# Side-chain changes in a minibinder against a DUF2442 protein

The target was a DUF2442 domain-containing protein from Prolixibacteraceae, or possibly one domain of it: MKIVEEPIVDYQIKIAVTGTVILDNYKLQITFNDETKTIVDFESFLKNSQHPAIKKYLDKTNFRNFEIVDGNINWNDYDMIFPVEDLKKGQIS

The starting design was a 63-residue minibinder: SREEAERELDSMSDGEIKELLREFPFVYEYAGYPSPDEVDVEEIRRRNREILIPIIAYKLRKQ

The site consisted mostly of target loops, including H51 and the stretch from D77 to P83, along with the helical residues F45, I54 and D86. The binder met it mainly through its third and fourth helices. All structures and binding effects here were computed rather than measured, and they may be mistaken.

Each trial changed the parent, meaning the best design up to that point. Changes always refer to binder residues.

## Trial 1: F26Q + E50L

F26, in helix 3, lay against target F45, I54, M80, I81 and F82. E50, in helix 4, touched target P83 and hydrogen-bonded to the V84 backbone, close to the like-charged E85. The variant was predicted to bind more weakly. It could not be placed reliably on the target. A polar amide among hydrophobic residues may have been costly, but so may the removal of E50's hydrogen-bonding group.

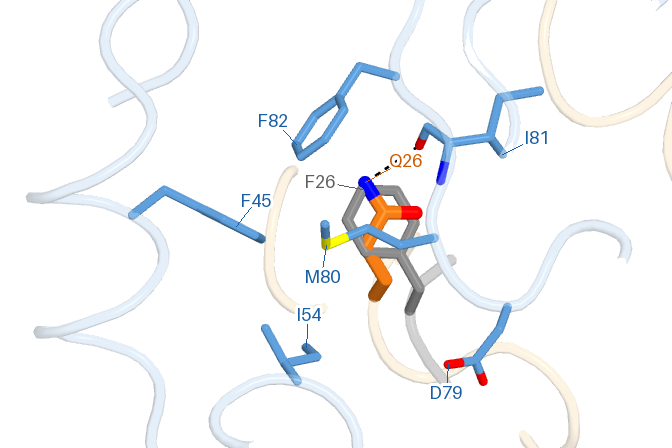
F26Q beside target F45, I54 and D79 to F82, with the old side chain gray, the new one orange and target residues blue. Dashes in these pictures mark polar contacts in a single prediction; the discussion ignores those that don't recur across predictions.

## Trial 2: Y58F + R61Y

In helix 4, Y58 rested on target D77 and Y78, while R61 only grazed Y78. Predicted binding was essentially unchanged. F58 kept both neighbors and Y61 found no lasting partner, so the extra ring apparently added nothing.

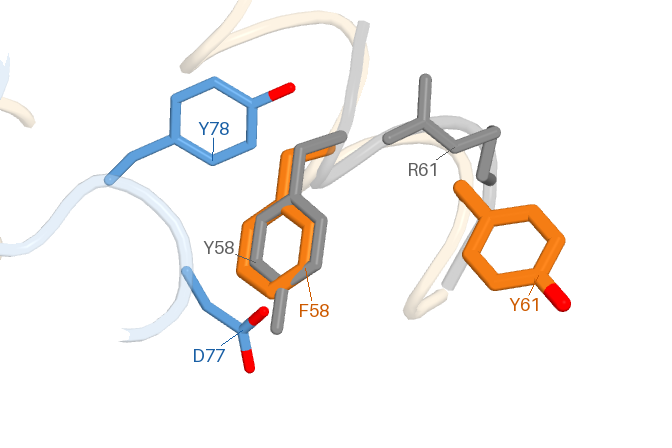
Y58F + R61Y near target D77 and Y78.

## Trial 3: Y58F

This change alone removed the hydroxyl from the ring lying on target D77 and Y78. The variant was predicted to bind about as tightly as the parent. The packing persisted, suggesting that the hydroxyl was dispensable.

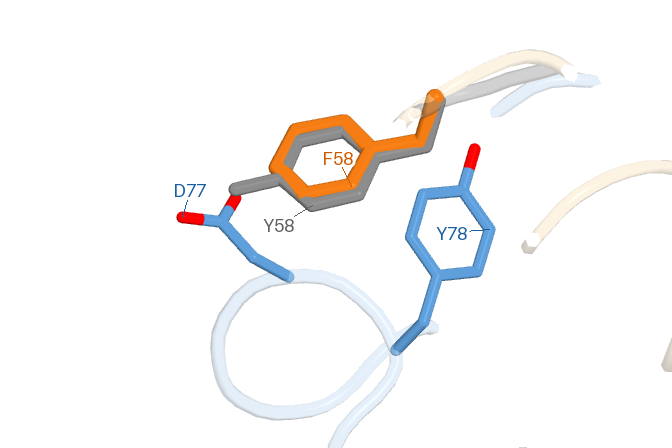
Y58F with target D77 and Y78.

## Trial 4: Y30D

Y30, in helix 3, packed against target F45, F82 and P83 and hydrogen-bonded to D86. With aspartate there, the binder was predicted to bind far more weakly. No dependable pose emerged. A short, negative side chain probably could not cover the hydrophobic surface and would repel D86.

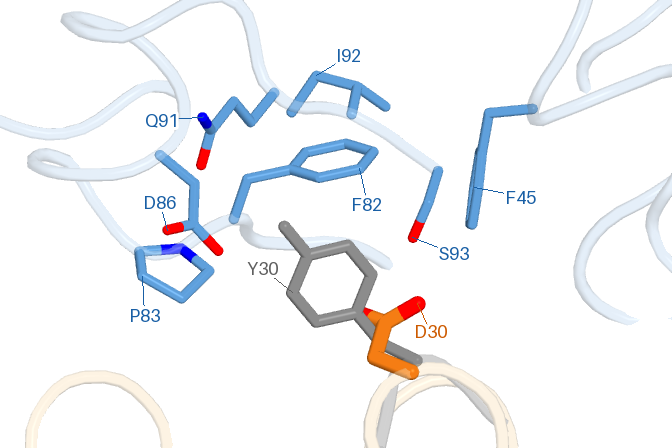
Y30D laid onto the parent's pose, near target F45, F82, P83 and D86.

## Trial 5: R45M + A57G

Neither of these helix 4 residues had a steady contact with the target. The pair was predicted to bind more tightly and became the parent. M45 and G57 made no steady contacts either, so the interface did not explain the gain, and neither change could be credited alone.

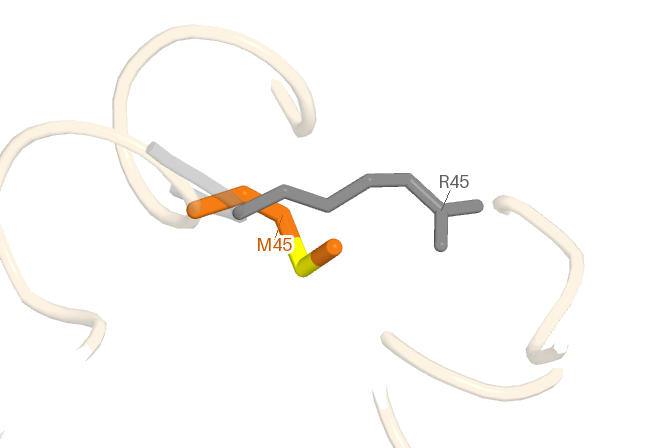
R45M, with no target residue close enough to be drawn.

## Trial 6: F26W

F26 sat in the hydrophobic patch around target F45, I54 and F82. The tryptophan variant was predicted to bind much more weakly. Its position on the target was uncertain, but the likeliest reading was that the double ring was too bulky.

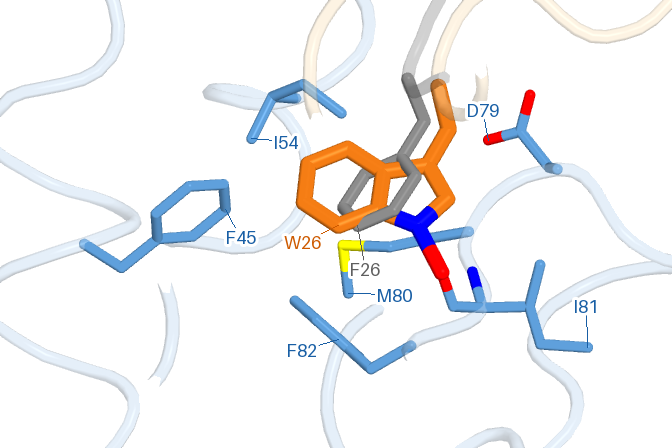
F26W among target F45, I54 and D79 to F82.

## Trial 7: Y30W + N48F

In this parent, Y30 touched target F45, F82, P83 and I92 and hydrogen-bonded to D86 and the Q91 backbone. N48, in helix 4, had no regular partner. Together the changes left predicted binding about level.

W30 kept a bond to D86 and reached target F42, but lost P83 and the Q91 bond. F48 settled on P83, while several neighbors shifted, with binder F26 leaving target F45. Gains and losses may have canceled.

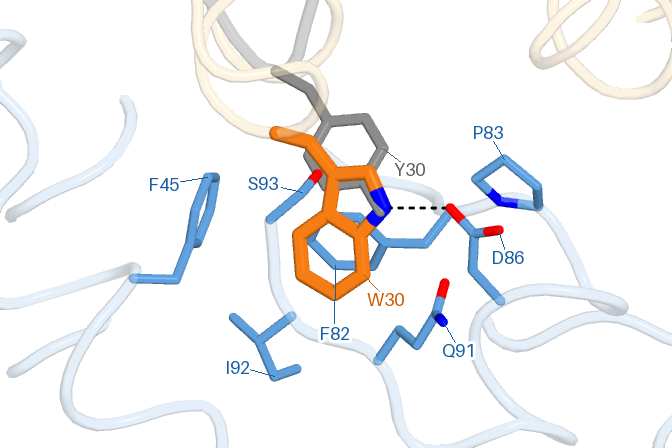
Y30W with target F45, F82, P83, D86 and Q91 to S93.

## Trial 8: N48F

Here N48, which made no steady target contact, was replaced on its own. The variant was predicted to bind more tightly, and N48F was carried forward. The new ring lay on target P83, although binder P25 lost touch with target A53. Aromatic rings pack well against proline, which probably explained the gain. The comparison also implied that Y30W had offset this benefit in trial 7.

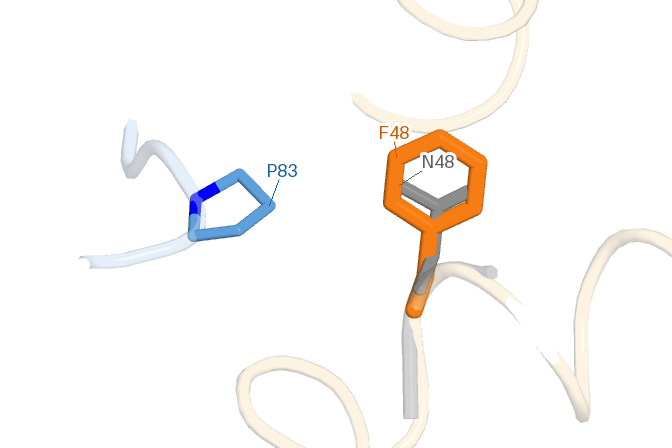
N48F beside target P83.

## Trial 9: Y28T

Y28, in helix 3, both packed against and hydrogen-bonded to target H51. Threonine made little difference to predicted binding. T28 had no steady target contact, so the interaction with H51 seemed to contribute little.

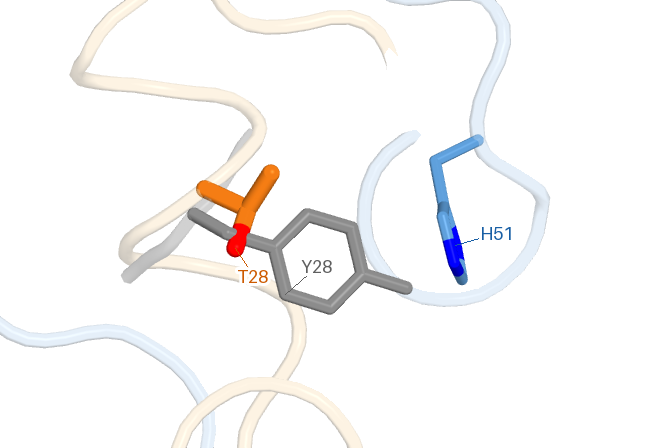
Y28T near target H51.

## Trial 10: F26Y + Y30F

These changes added a hydroxyl at F26, in the hydrophobic patch, and removed one from Y30, which bonded to target D86 and Q91. The result was predicted to bind far more weakly.

Both rings lost target F82, F30 made neither hydrogen bond, and binder F24 and I55 came away from target Y78. A hydroxyl may have been unwelcome at one position and missed at the other, though this trial could not separate the effects.

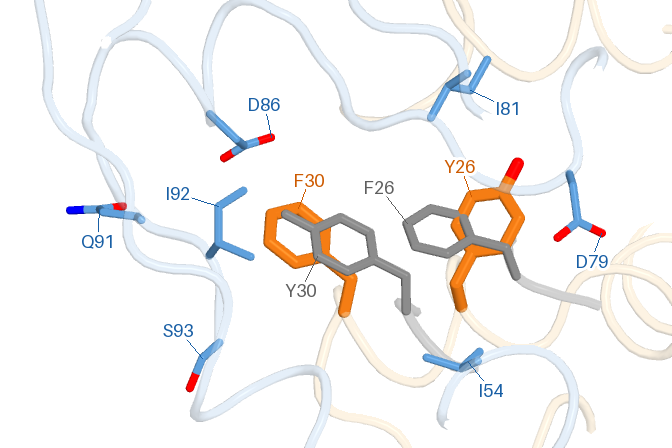
F26Y + Y30F with target I54, D79, I81, D86 and Q91 to S93.

## Trial 11: F26L

Leucine replaced the ring that contacted target F45, I54 and M80 to F82. The binder was predicted to bind about as tightly as before. L26 kept these partners except I81, suggesting that the position did not need an aromatic residue.

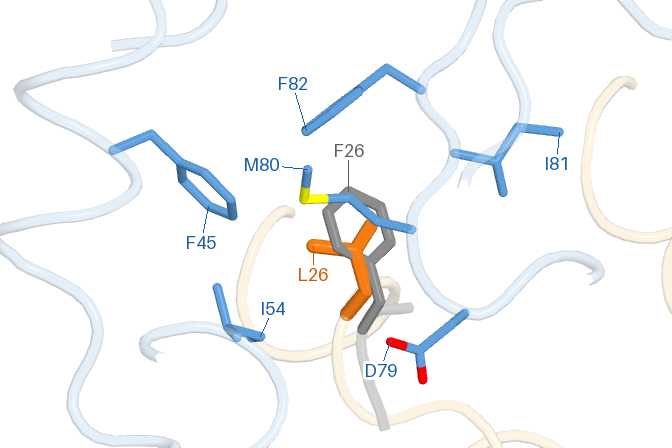
F26L among target F45, I54 and D79 to F82.

## Trial 12: F26A + Y58F

This trial cut F26 in the hydrophobic patch back to a methyl group and removed the Y58 hydroxyl near target D77 and Y78. Predicted binding stayed roughly the same.

A26 reached only target I54 and M80, while F58 packed as tyrosine had. Binder Y28 and E29 lost their packing on target H51, and Y30 gained packing on D86. The contacts did not explain such tolerance, but position 26 seemed to accept shrinkage more readily than growth.

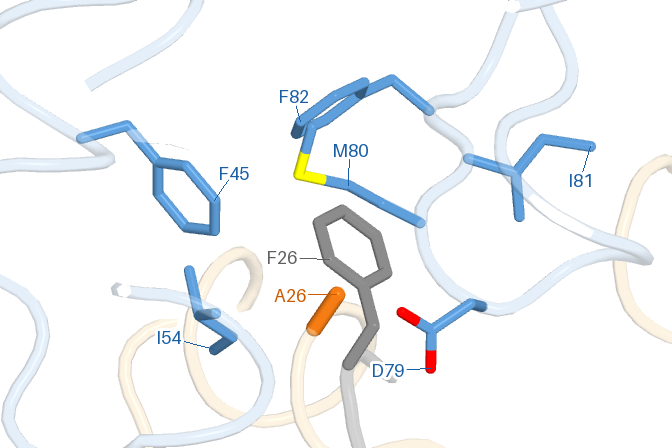
F26A near target F45, I54 and D79 to F82.

## Trial 13: P25E + P54I

P25, in helix 3, touched target H51, and P54, in helix 4, touched target Y78. This combination was predicted to bind much more weakly.

E25 only brushed target A53, while the new isoleucine stayed on Y78. Binder Y28 lost its packing on H51, and E29 lost its hydrogen bond to target S49. Losing proline's rigidity at 25 or crowding the interface at 54 could each have been responsible.

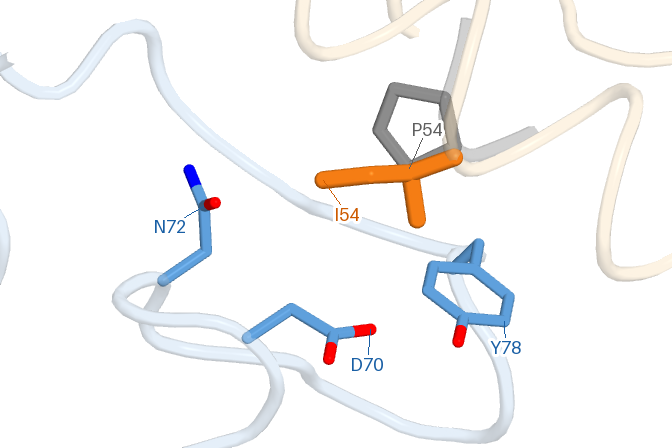
P54I with target D70, N72 and Y78.

## Trial 14: Y30F

The only change was removal of the hydroxyl through which Y30 bonded to target D86 and the Q91 backbone. The variant was predicted to bind more weakly. F30 still covered target F45, F82 and P83, so the missing hydrogen bonds were the likely cause. The larger loss in trial 10 suggested that F26Y had carried a cost of its own.

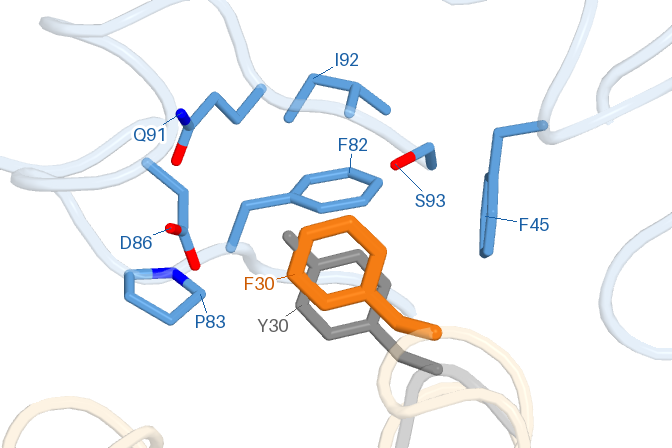
Y30F with target F45, F82, P83, D86 and Q91 to S93.

## Trial 15: Y30L

Leucine removed both Y30's ring, which lay on target F45, F82 and P83, and its hydrogen-bonding tip. The binder was then predicted to bind far more weakly.

L30 retained F45 and F82 and made a backbone hydrogen bond to target S93, but lost P83, D86 and Q91. Binder F26 also slipped off F45 and F82. The ring at 30 therefore seemed to help seat its neighbor.

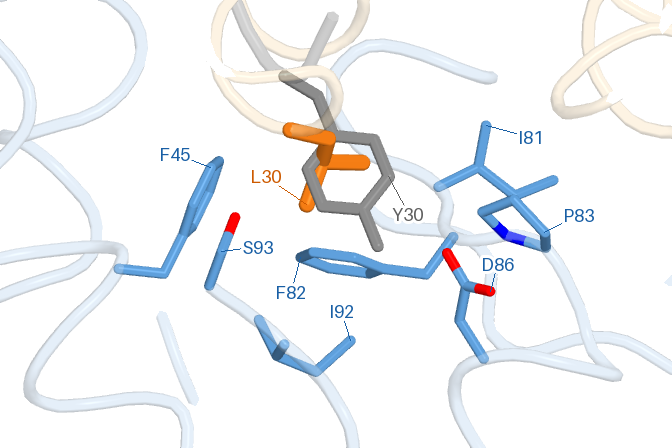
Y30L near target F45, I81 to P83, D86, I92 and S93.

## Trial 16: R2D + Y30K

R2, in helix 1, lay near the like-charged target K14, while Y30 bridged the hydrophobic patch and target D86. The pair was predicted to bind much more weakly.

D2 found no steady partner. K30 formed a salt bridge with D86 and kept the Q91 bond, but left target F45, F82 and P83, and binder F26 again lost F45 and F82. Charge pairing apparently could not replace aromatic packing, although R2D may have contributed.

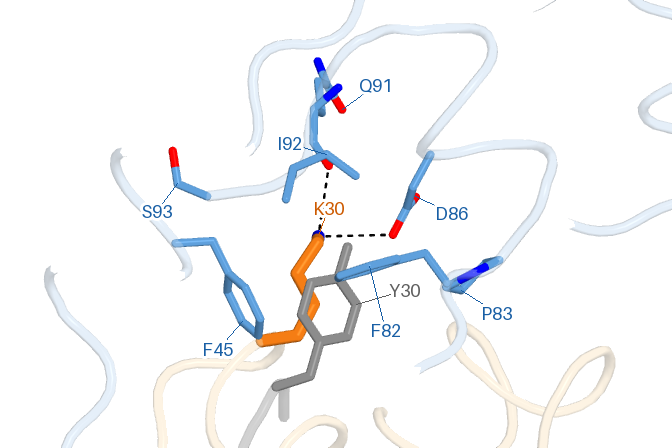
Y30K with target F45, F82, P83, D86 and Q91 to S93.

## Trial 17: Y28V + I55V

Y28 contacted target H51, and I55, in helix 4, packed against target Y78. With both valines, the design was predicted to bind more weakly.

V28 lost H51, V55 still reached Y78, and binder F24 came off Y78. Since the similarly sized threonine had been tolerated at 28, looser packing around Y78 was a plausible cause, though I55V was not tested alone.

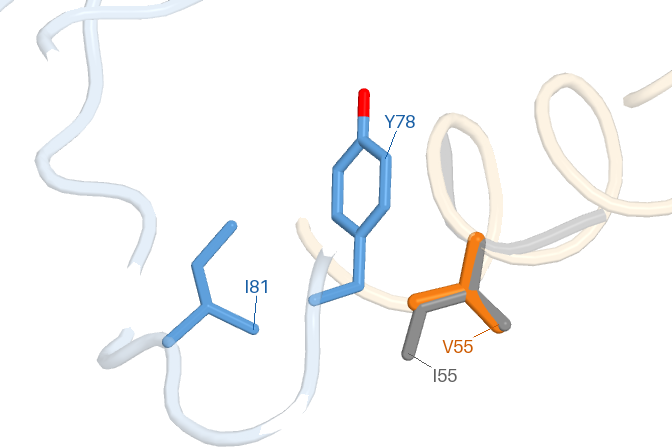
I55V beside target Y78 and I81.

## Trial 18: F26W + Y58H

F26 occupied the hydrophobic patch, and Y58 lay on target D77 and Y78. This variant was predicted to bind far more weakly.

W26 hydrogen-bonded to the target D79 backbone but lost F45 and F82. H58 kept its packing and bonded to D77, while binder F24 and I55 lost target Y78. The new hydrogen bonds probably could not offset a poor fit. F26W alone had caused a large predicted loss, so the effect of Y58H remained unclear.

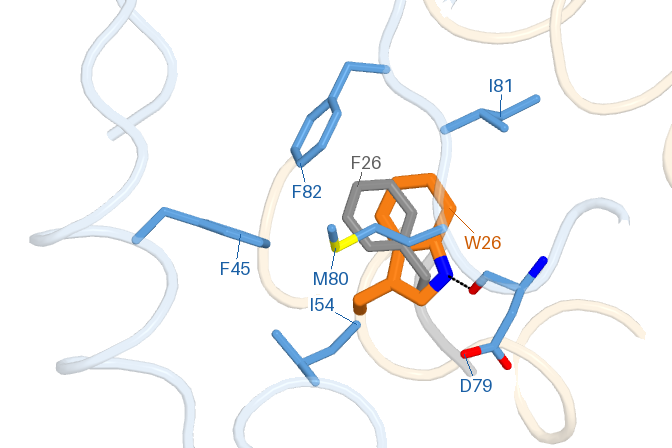
F26W with target F45, I54 and D79 to F82.

## Trial 19: P54A

Alanine replaced the helix 4 proline that rested on target Y78. The variant was predicted to bind more tightly, and the change was kept.

A54 stayed on Y78. Binder R47 gained a salt bridge with target D86, binder I51 reached F82, and F26 reached D79, while Y28's packing on H51 and E29's bond to S49 were lost. Alanine restores the backbone NH that proline lacks, and it may have let helix 4 settle without adding the bulk of isoleucine.

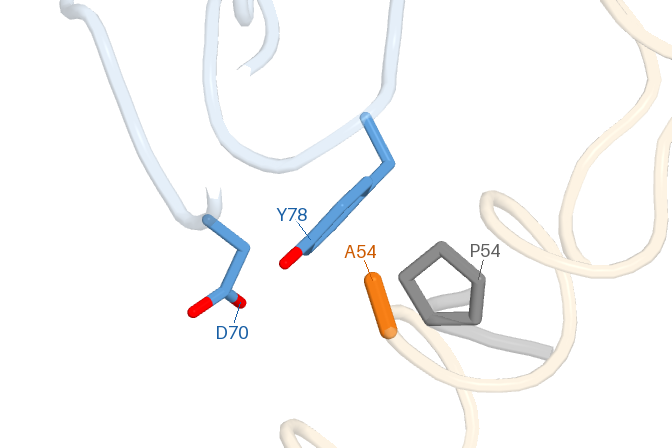
P54A near target D70 and Y78.

## The final design

The best design carried R45M + N48F + P54A + A57G: SREEAERELDSMSDGEIKELLREFPFVYEYAGYPSPDEVDVEEIMRRFREILIAIIGYKLRKQ

It was predicted to bind far more tightly than the starting design, and its interface was modelled with confidence.

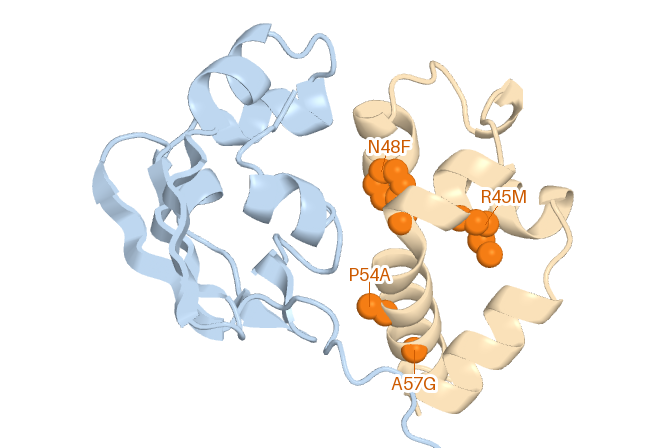
The final complex, with the target pale blue, the binder pale orange and side chains that differ from the start as orange spheres.

## What this target wants from a binder

The predictions favored tyrosine at binder position 30, with its ring on target F45, F82 and P83 and its hydroxyl bonded to D86. Position 26 favored a nonpolar side chain no larger than phenylalanine. Phenylalanine at 48 extended the packing on P83, which binder I51 also touched.

Around target Y78, the favored arrangement combined F24, a small helix-forming alanine at 54, isoleucine at 55, and tyrosine or phenylalanine at 58. Binder R47 and E50 added salt bridges to target D86 and K14 in the final model, though their value was not isolated. Y28's contact with target H51 appeared optional, and R45M + A57G helped as a pair for reasons the contacts did not reveal.

The predictions argued against tryptophan and probably polar residues at 26, nonaromatic residues or loss of the hydroxyl at 30, and proline at 54. New hydrogen bonds and salt bridges did not rescue variants that gave up packing on target F45 and F82.